User: Which surface of the target does this nanobody cover?

Target, cell division protein ZapA from Aminobacterium: MSIPVRDVTLKLGKKEYHLKTTLNEESYGRVVSLLKESADKIGKETGQEHLLLLVSLHLAYCLDHANETFEDIIQKYSPGENSRP

Starting nanobody: QVQLQESGGGLVQAGGSLRLSCAASGRTLYTYATGWYRQAPGKEREFVATILTDGDTYYADSVKGRFTISRDNAKNTVYLQMNSLKPEDTAVYYCAALEPFFVPVDGDIEDLYYWGQGTQVTVSS

Predicted structure:
Amino acid sequence: MSIPVRDVTLKLGKKEYHLKTTLNEESYGRVVSLLKESADKIGKETGQEHLLLLVSLHLAYCLDHANETFEDIIQKYSPGENSRP
Amino acid sequence: QVQLQESGGGLVQAGGSLRLSCAASGRTLYTYATGWYRQAPGKEREFVATILTDGDTYYADSVKGRFTISRDNAKNTVYLQMNSLKPEDTAVYYCAALEPFFVPVDGDIEDLYYWGQGTQVTVSS
């Protein structure tokens, strides 16, 4: 018996993907919601491969901006004067 | 990637207790589902306990009520508290970590685990 996992089906764009996940229903729901919100911004006429790429880039961009905001908060409350590159 | 080092194994009398530790380096464990497996001589490796990234825990039926898995993210360490030990708990105990949180349904999930080297637990009658 391996680590408990469950099967899920993810529909994104024109395709369904069959996956295993260790996330509970609540966490899975939040992750999938973020994914679908990103996909909705890209539009229906995008080919499936490009849809996945653009979703990936959008989420990476959002993550990068979240990291910058967090680092700005840390720098505001630390003695250092250096700005980020 | 993540490297795992178990400790805390040893020889203990039946009814005794041990606490196993799994210290991680290279990556933090908070993005991994982390668990314990064991393998007795001549047997297949079997699941013991897991703690998911959200903190939910799962146990094999044979250890429920006796074993407790926990995580200390500040120390990047997962623990297995083993109480009321029985001779049948004798095995090499392995720490295992799994990332990503999603794998293809036809993928061999066992190939995606990172494993420690194992620590021997021997329970004498």
């Amino acid at each position: 018996m391996s680590i408990p996992v469950r099967d899920v089906t993810l529909k994104l764009g024109k395709k369904e993907y069959h996956l295993k996940t260790t996330l509970n229903e609540e966490s899975y729901g939040r992750v999938v919601s973020l994914l679908k919100e990103s996909a909705d911004k890209i539009g229906k006429e995008t080919g499936q491969e490009h849809l996945l790429l653009l979703v990936s880039l959008h989420l990476a961009y959002c993550l990068d901006h979240a990291n910058e905001t967090f680092e700005d908060i840390i720098q505001k409350y630390s003695p250092g004067e250096n700005s980020r590159p | 990637q993540v490297q795992l080092q178990e400790s805390g194994g040893g020889l203990v009398q039946a009814g005794g207790s041990l606490r196993l530790s799994c210290a991680a380096s290279g990556r933090t464990l908070y993005t991994y589902a982390t668990g314990w497996y064991r393998q007795a001589p001549g047997k297949e490796r079997e699941f013991v306990a897991t703690i998911l990234t959200d903190g939910d825990t799962y146990y094999a039926d044979s250890v429920k009520g006796r074993f407790t898995i926990s995580r200390d993210n500040a120390k990047n360490t997962v623990y297995l508290q083993m109480n009321s030990l029985k001779p049948e708990d004798t095995a090499v105990y392995y720490c295992a970590a799994l990332e990503p949180f999603f794998v293809p349904v036809d993928g061999d999930i066992e190939d995606l685990y990172y494993w420690g080297q194992g620590t021997q637990v021997t329970v004498s009658s």

Reply: It covers ZapA's N-terminus, the stretch from His18 to Leu23, and helix residues Tyr28 and Val31. Numbering is sequential along each chain. All structures and outcomes here are computed, not measured.

User: What does L98Y/F102Y do? In CDR3, Leu98 touches target Ile3, and Phe102 touches target Thr21, Leu23, Tyr28 and Val31.

Reply: It ranks worse, so the start remains the working design. No reliable pose emerges; these largely nonpolar sites may dislike hydroxyls.

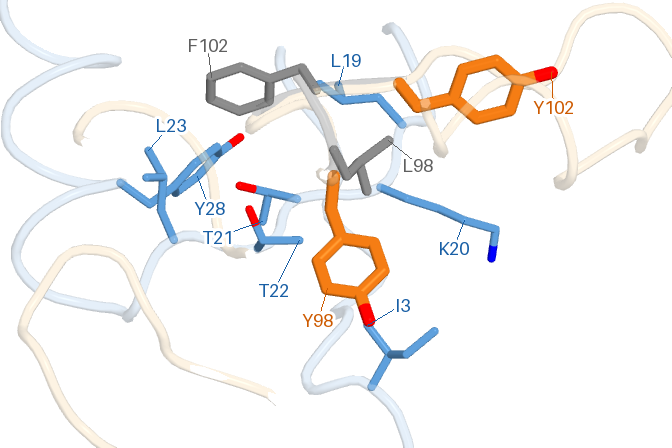
L98Y/F102Y near target Ile3, Leu23 and Tyr28, with old side chains gray, new ones orange and target residues blue. Each close-up shows one of several predicted models, with close polar atoms joined by dashes; the text follows the consensus of the predictions, so the two can differ.

User: And L52T/D54G in CDR2? Leu52 grazes target Ile3, and Asp54 grazes target Asn24.

Reply: The ranking hardly moves, and neither substitution is kept. Thr52 brushes target Pro4 and Gly54 loses touch, suggesting the old contacts matter little.

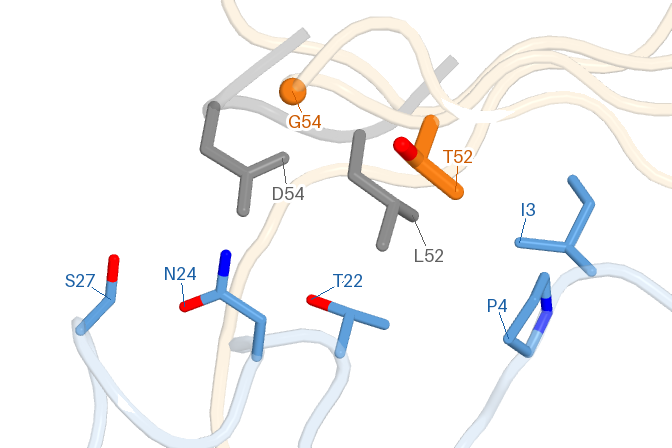
L52T/D54G near target Ile3, Pro4 and Asn24.

User: V103I/V105S? Both valines rest on target Lys20 and hydrogen-bond to its strand through their backbones.

Reply: This candidate ranks about level and is dropped. Ser105 adds bonds to the backbone of target His18 and Leu19, without evident benefit. The original backbone bonds persist, perhaps explaining the tolerance.

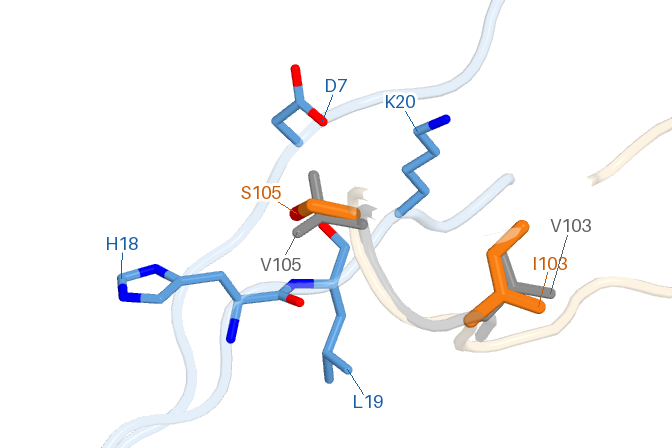
V103I/V105S beside target His18, Leu19 and Lys20.

User: V103D/Y113A? Val103 pairs with target Lys20, while Tyr113 in CDR3 skims target Ile3.

Reply: The pair is predicted to stabilize the complex and enters the working design. Neither new residue holds a contact, but CDR3 slips along the target: Phe101 takes over the patch around target Tyr28, and Phe102 moves to target Val5 and Lys20. That rearrangement may explain the gain, though neither substitution is isolated.

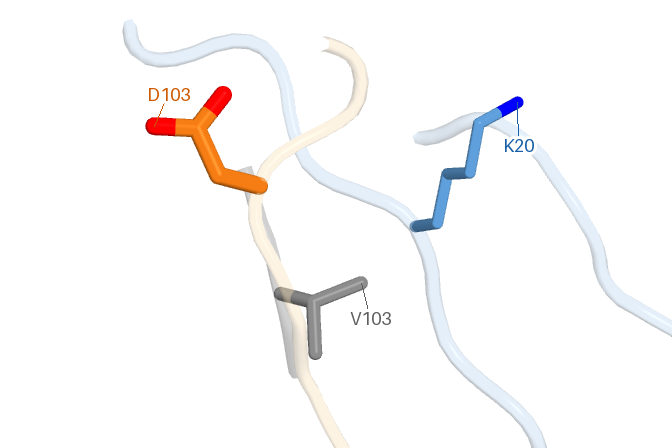
V103D beside target Lys20.

User: Y58I/F101Q? Tyr58 in CDR2 lies against target Pro4, and Phe101 covers that patch.

Reply: It ranks far worse and is discarded. The pose is uncertain, but polar glutamine probably replaces the ring poorly, and losing Tyr58 may also cost.

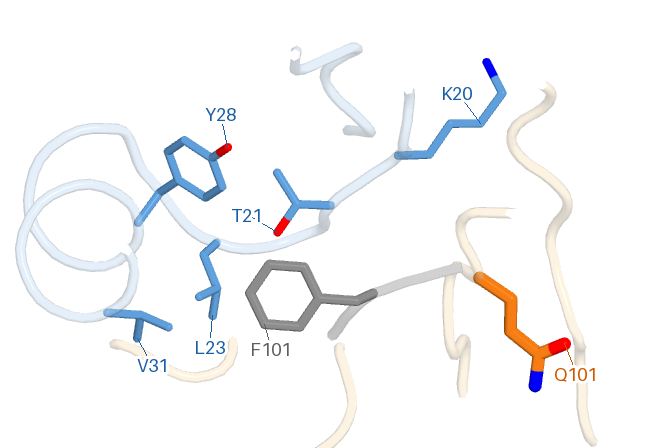
F101Q overlaid on the earlier pose, near target Leu23, Tyr28 and Val31.

User: L98Y/F102T? Leu98 contacts target Ile3 and Thr22; Phe102 contacts target Val5 and Lys20.

Reply: Strong destabilization is predicted, with no dependable pose. Tyrosine may be too bulky at 98, though threonine could share the blame.

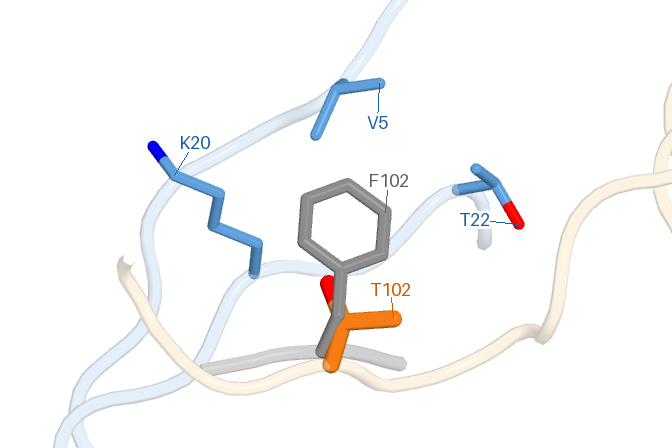
F102T near target Val5 and Lys20.

User: T50M/F102A? Thr50 in CDR2 touches target Ile3 and Pro4, and Phe102 still leans on target Val5 and Lys20.

Reply: This ranks worse. Ala102 keeps only the backbone bond to target Lys20, and Met50 touches only target Pro4. Framework Tyr37 loses its bond to target Ile3, and framework Phe47 leaves target Met1, suggesting a disturbed N-terminal fit.

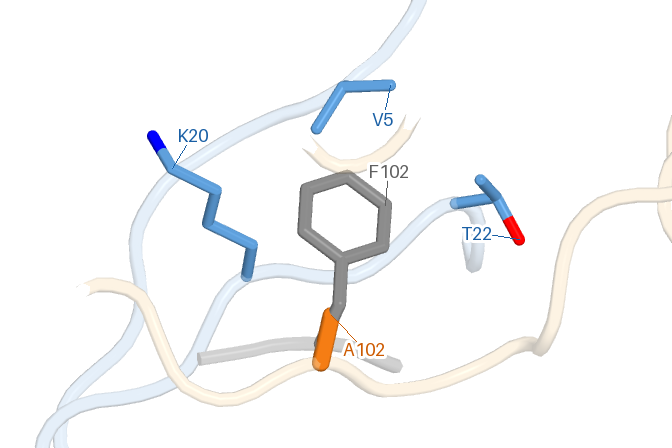
F102A near target Val5, Lys20 and Thr22.

User: F101H/F102Y, changing the rings on the target's Tyr28 patch and Lys20?

Reply: The candidate ranks far worse and cannot be placed reliably. Both rings become more polar, which plausibly spoils hydrophobic packing.

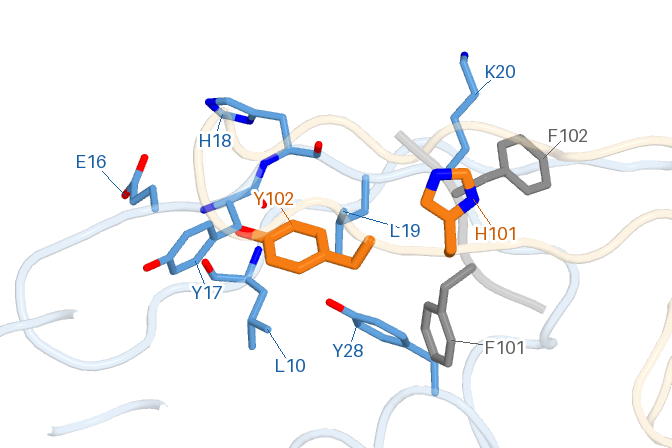
F101H/F102Y overlaid on the earlier pose, near target His18, Lys20 and Tyr28.

User: F102L/P104D/V105S? Phe102 touches target Val5 and Lys20, Pro104 lies along target His18 to Lys20, and Val105 has no lasting contact.

Reply: It ranks better and becomes the working design. Leu102 retains the backbone bond, Ser105 grazes target Lys20, and Asp104 forms a salt bridge with that lysine. The attraction may outweigh repulsion from nearby target Asp7, although the three substitutions share the credit.

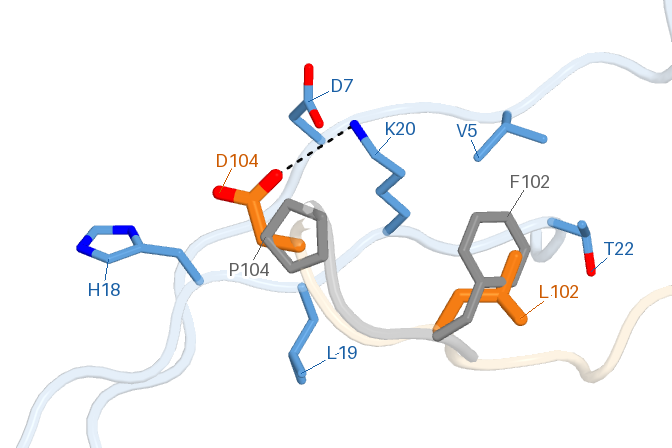
F102L/P104D near target Asp7, His18 and Lys20.

User: D54G/L102P/D103F? Asp54 hydrogen-bonds to target Asn24, Leu102 pairs with target Lys20, and Asp103 skims that strand.

Reply: These are predicted to destabilize the complex greatly, leaving no trustworthy pose. Proline lacks an amide hydrogen, so it may break the backbone pairing at 102.

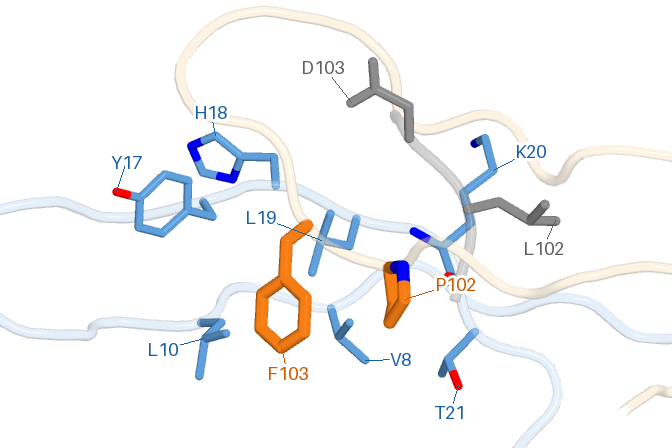
L102P/D103F overlaid on the earlier pose, near target His18, Leu19 and Lys20.

User: P100I/D103E? Pro100 makes backbone bonds to target Thr21 and Thr22 and touches target Leu23; Asp103 only brushes the strand.

Reply: It ranks far worse, without a credible pose. Pro100 may hold the loop in shape, but glutamate's effect cannot be separated.

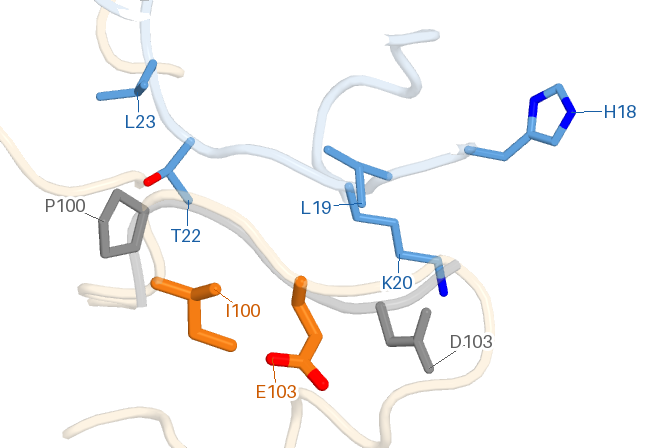
P100I/D103E near target Lys20, Thr22 and Leu23.

User: L29I/Y30S/D54G? Leu29 and Tyr30 in CDR1 make no regular contact, while Asp54 bonds to target Asn24.

Reply: Predicted stability is essentially unchanged, and the working design stays. None of the new residues engages ZapA, so that bond looks dispensable.

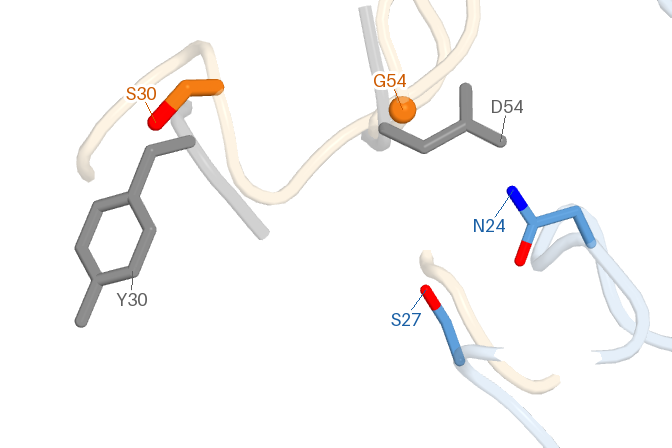
Y30S/D54G with target Asn24 and Ser27.

User: G35W/S105Q? Gly35 in CDR1 lightly touches target Ile3, as Ser105 does target Lys20.

Reply: This candidate ranks worse. Gln105 loses contact, and Trp35 presses on target Ile3 while binder Tyr37 and Phe47 lose it. The large ring probably crowds them out.

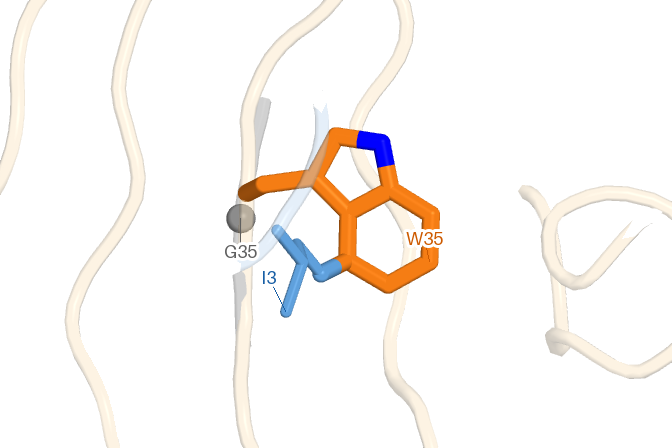
G35W beside target Ile3.

User: D104M/S105M? Asp104 makes the salt bridge to target Lys20, which Ser105 grazes.

Reply: The prediction is a less stable complex. Met104 lies against target Asp7 and His18 to Lys20, while Met105 finds no partner. Packing apparently fails to replace the charge pair.

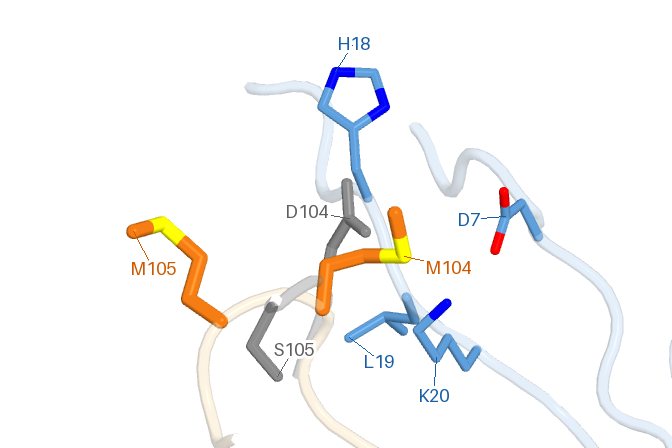
D104M/S105M near target Asp7, His18 and Lys20.

User: G35K/L102F? Gly35 sits at the edge of target Ile3, and Leu102 bonds to the backbone of target Lys20.

Reply: It ranks far worse. Phe102 keeps that bond and adds packing, but Lys35 meets target Ile3 and binder Tyr37 loses its hold there. Crowding at 35 again seems likely.

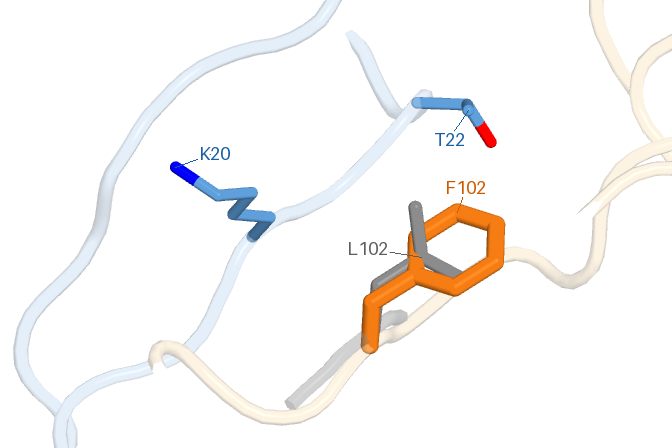
L102F near target Lys20 and Thr22.

User: What about reverting two partners of target Lys20, with L102F/D104P?

Reply: The reversion ranks worse. Phe102 regains target Val5 and Pro104 lies along the strand, but the salt bridge disappears, a plausible cause. Ser105 alone therefore seems insufficient for the earlier gain.

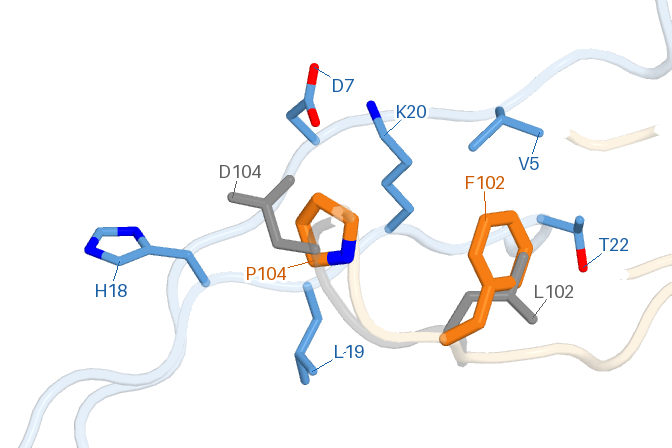
L102F/D104P near target Val5, His18 and Lys20.

User: L98F/D104P? Leu98 touches target Ile3 and Thr22, and Asp104 pairs with target Lys20.

Reply: This is predicted to destabilize the complex severely. Pro104 touches target Leu19 and Lys20 without a salt bridge. Phe98 keeps only target Ile3, against which binder Tyr37 and Phe47 stop packing, so bulk may compound the lost charge.

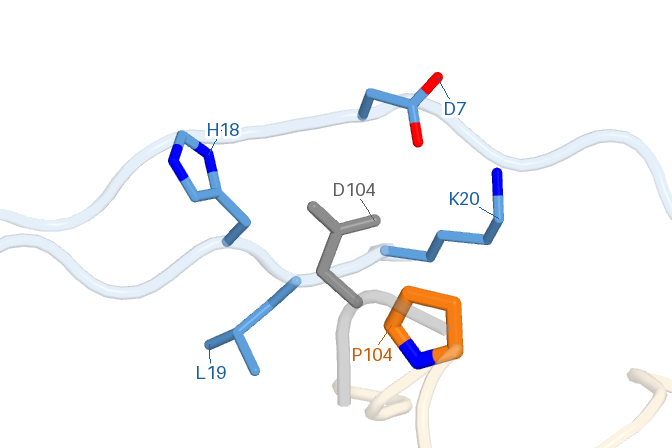
D104P near target Leu19 and Lys20.

User: D54P/Y58D/L102D? The old residues contact target Asn24, Pro4 and Lys20, respectively.

Reply: It ranks far worse. The nanobody shifts: Pro54 makes no lasting contact, Asp58 grazes target Asn24, and Asp102 keeps its backbone bond. Losing the ring against target Pro4 may contribute.

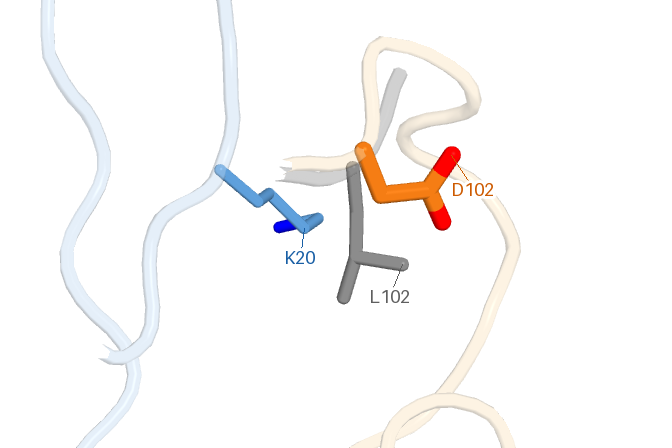
L102D beside target Lys20.

User: Y30S/D103P? Tyr30 has no steady partner, and Asp103 skims target His18 to Lys20.

Reply: The candidate ranks better and becomes the working design. Ser30 stays out of contact, Pro103 brushes target Lys20, and binder Thr50 gains target Pro4. These contacts explain little. Since Y30S also appears in a neutral candidate, loop stiffening by proline is plausible but unproven.

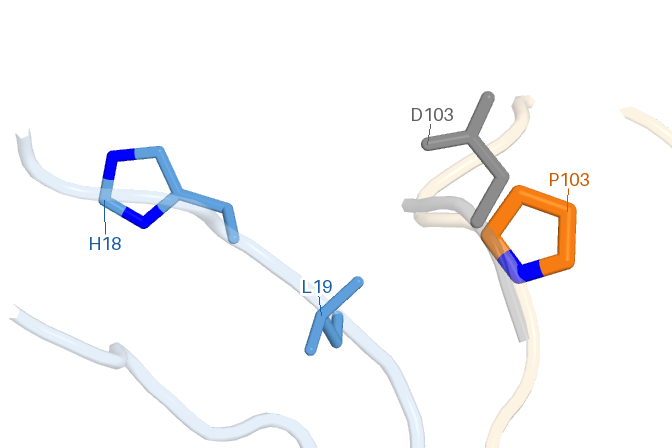
D103P near target His18 and Leu19.

User: Which design is best overall?

Reply: The one carrying Y30S/F102L/V103P/P104D/V105S/Y113A. It ranks far better than the start, with a moderately confident predicted interface.

Its sequence: QVQLQESGGGLVQAGGSLRLSCAASGRTLSTYATGWYRQAPGKEREFVATILTDGDTYYADSVKGRFTISRDNAKNTVYLQMNSLKPEDTAVYYCAALEPFLPDSDGDIEDLAYWGQGTQVTVSS

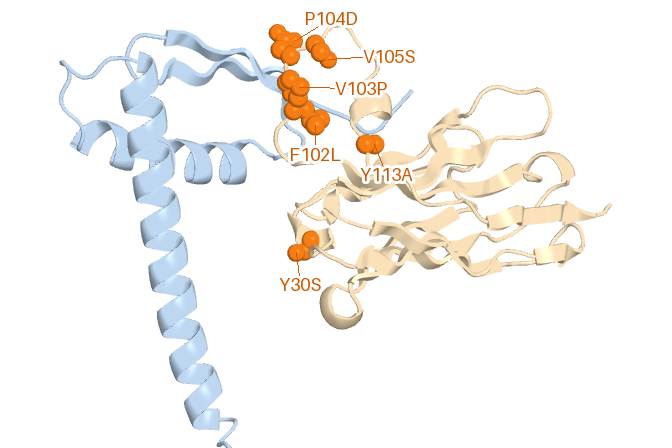
The final complex, with ZapA pale blue, the nanobody pale orange and substituted side chains as orange spheres.

User: What does this target want from a binder?

Reply: The predictions favor a CDR3 that pairs its backbone with target Lys20 and Thr22, here through Leu102 and Pro100. They favor a nonpolar ring at binder position 101 against target Leu23, Tyr28 and Val31, an acidic residue at 104 facing target Lys20, and possibly proline at 103. The target's N-terminus, especially Ile3 and Pro4, suits packing by binder Tyr37, Phe47, Thr50, Tyr58 and Leu98, with Gly35 leaving room.

They disfavor bulk at binder positions 35 and 98, polar replacements at 101, proline or polar groups at 102, and losing Tyr58, Pro100 or Asp104. Every candidate combines substitutions, so each of these preferences remains an inference.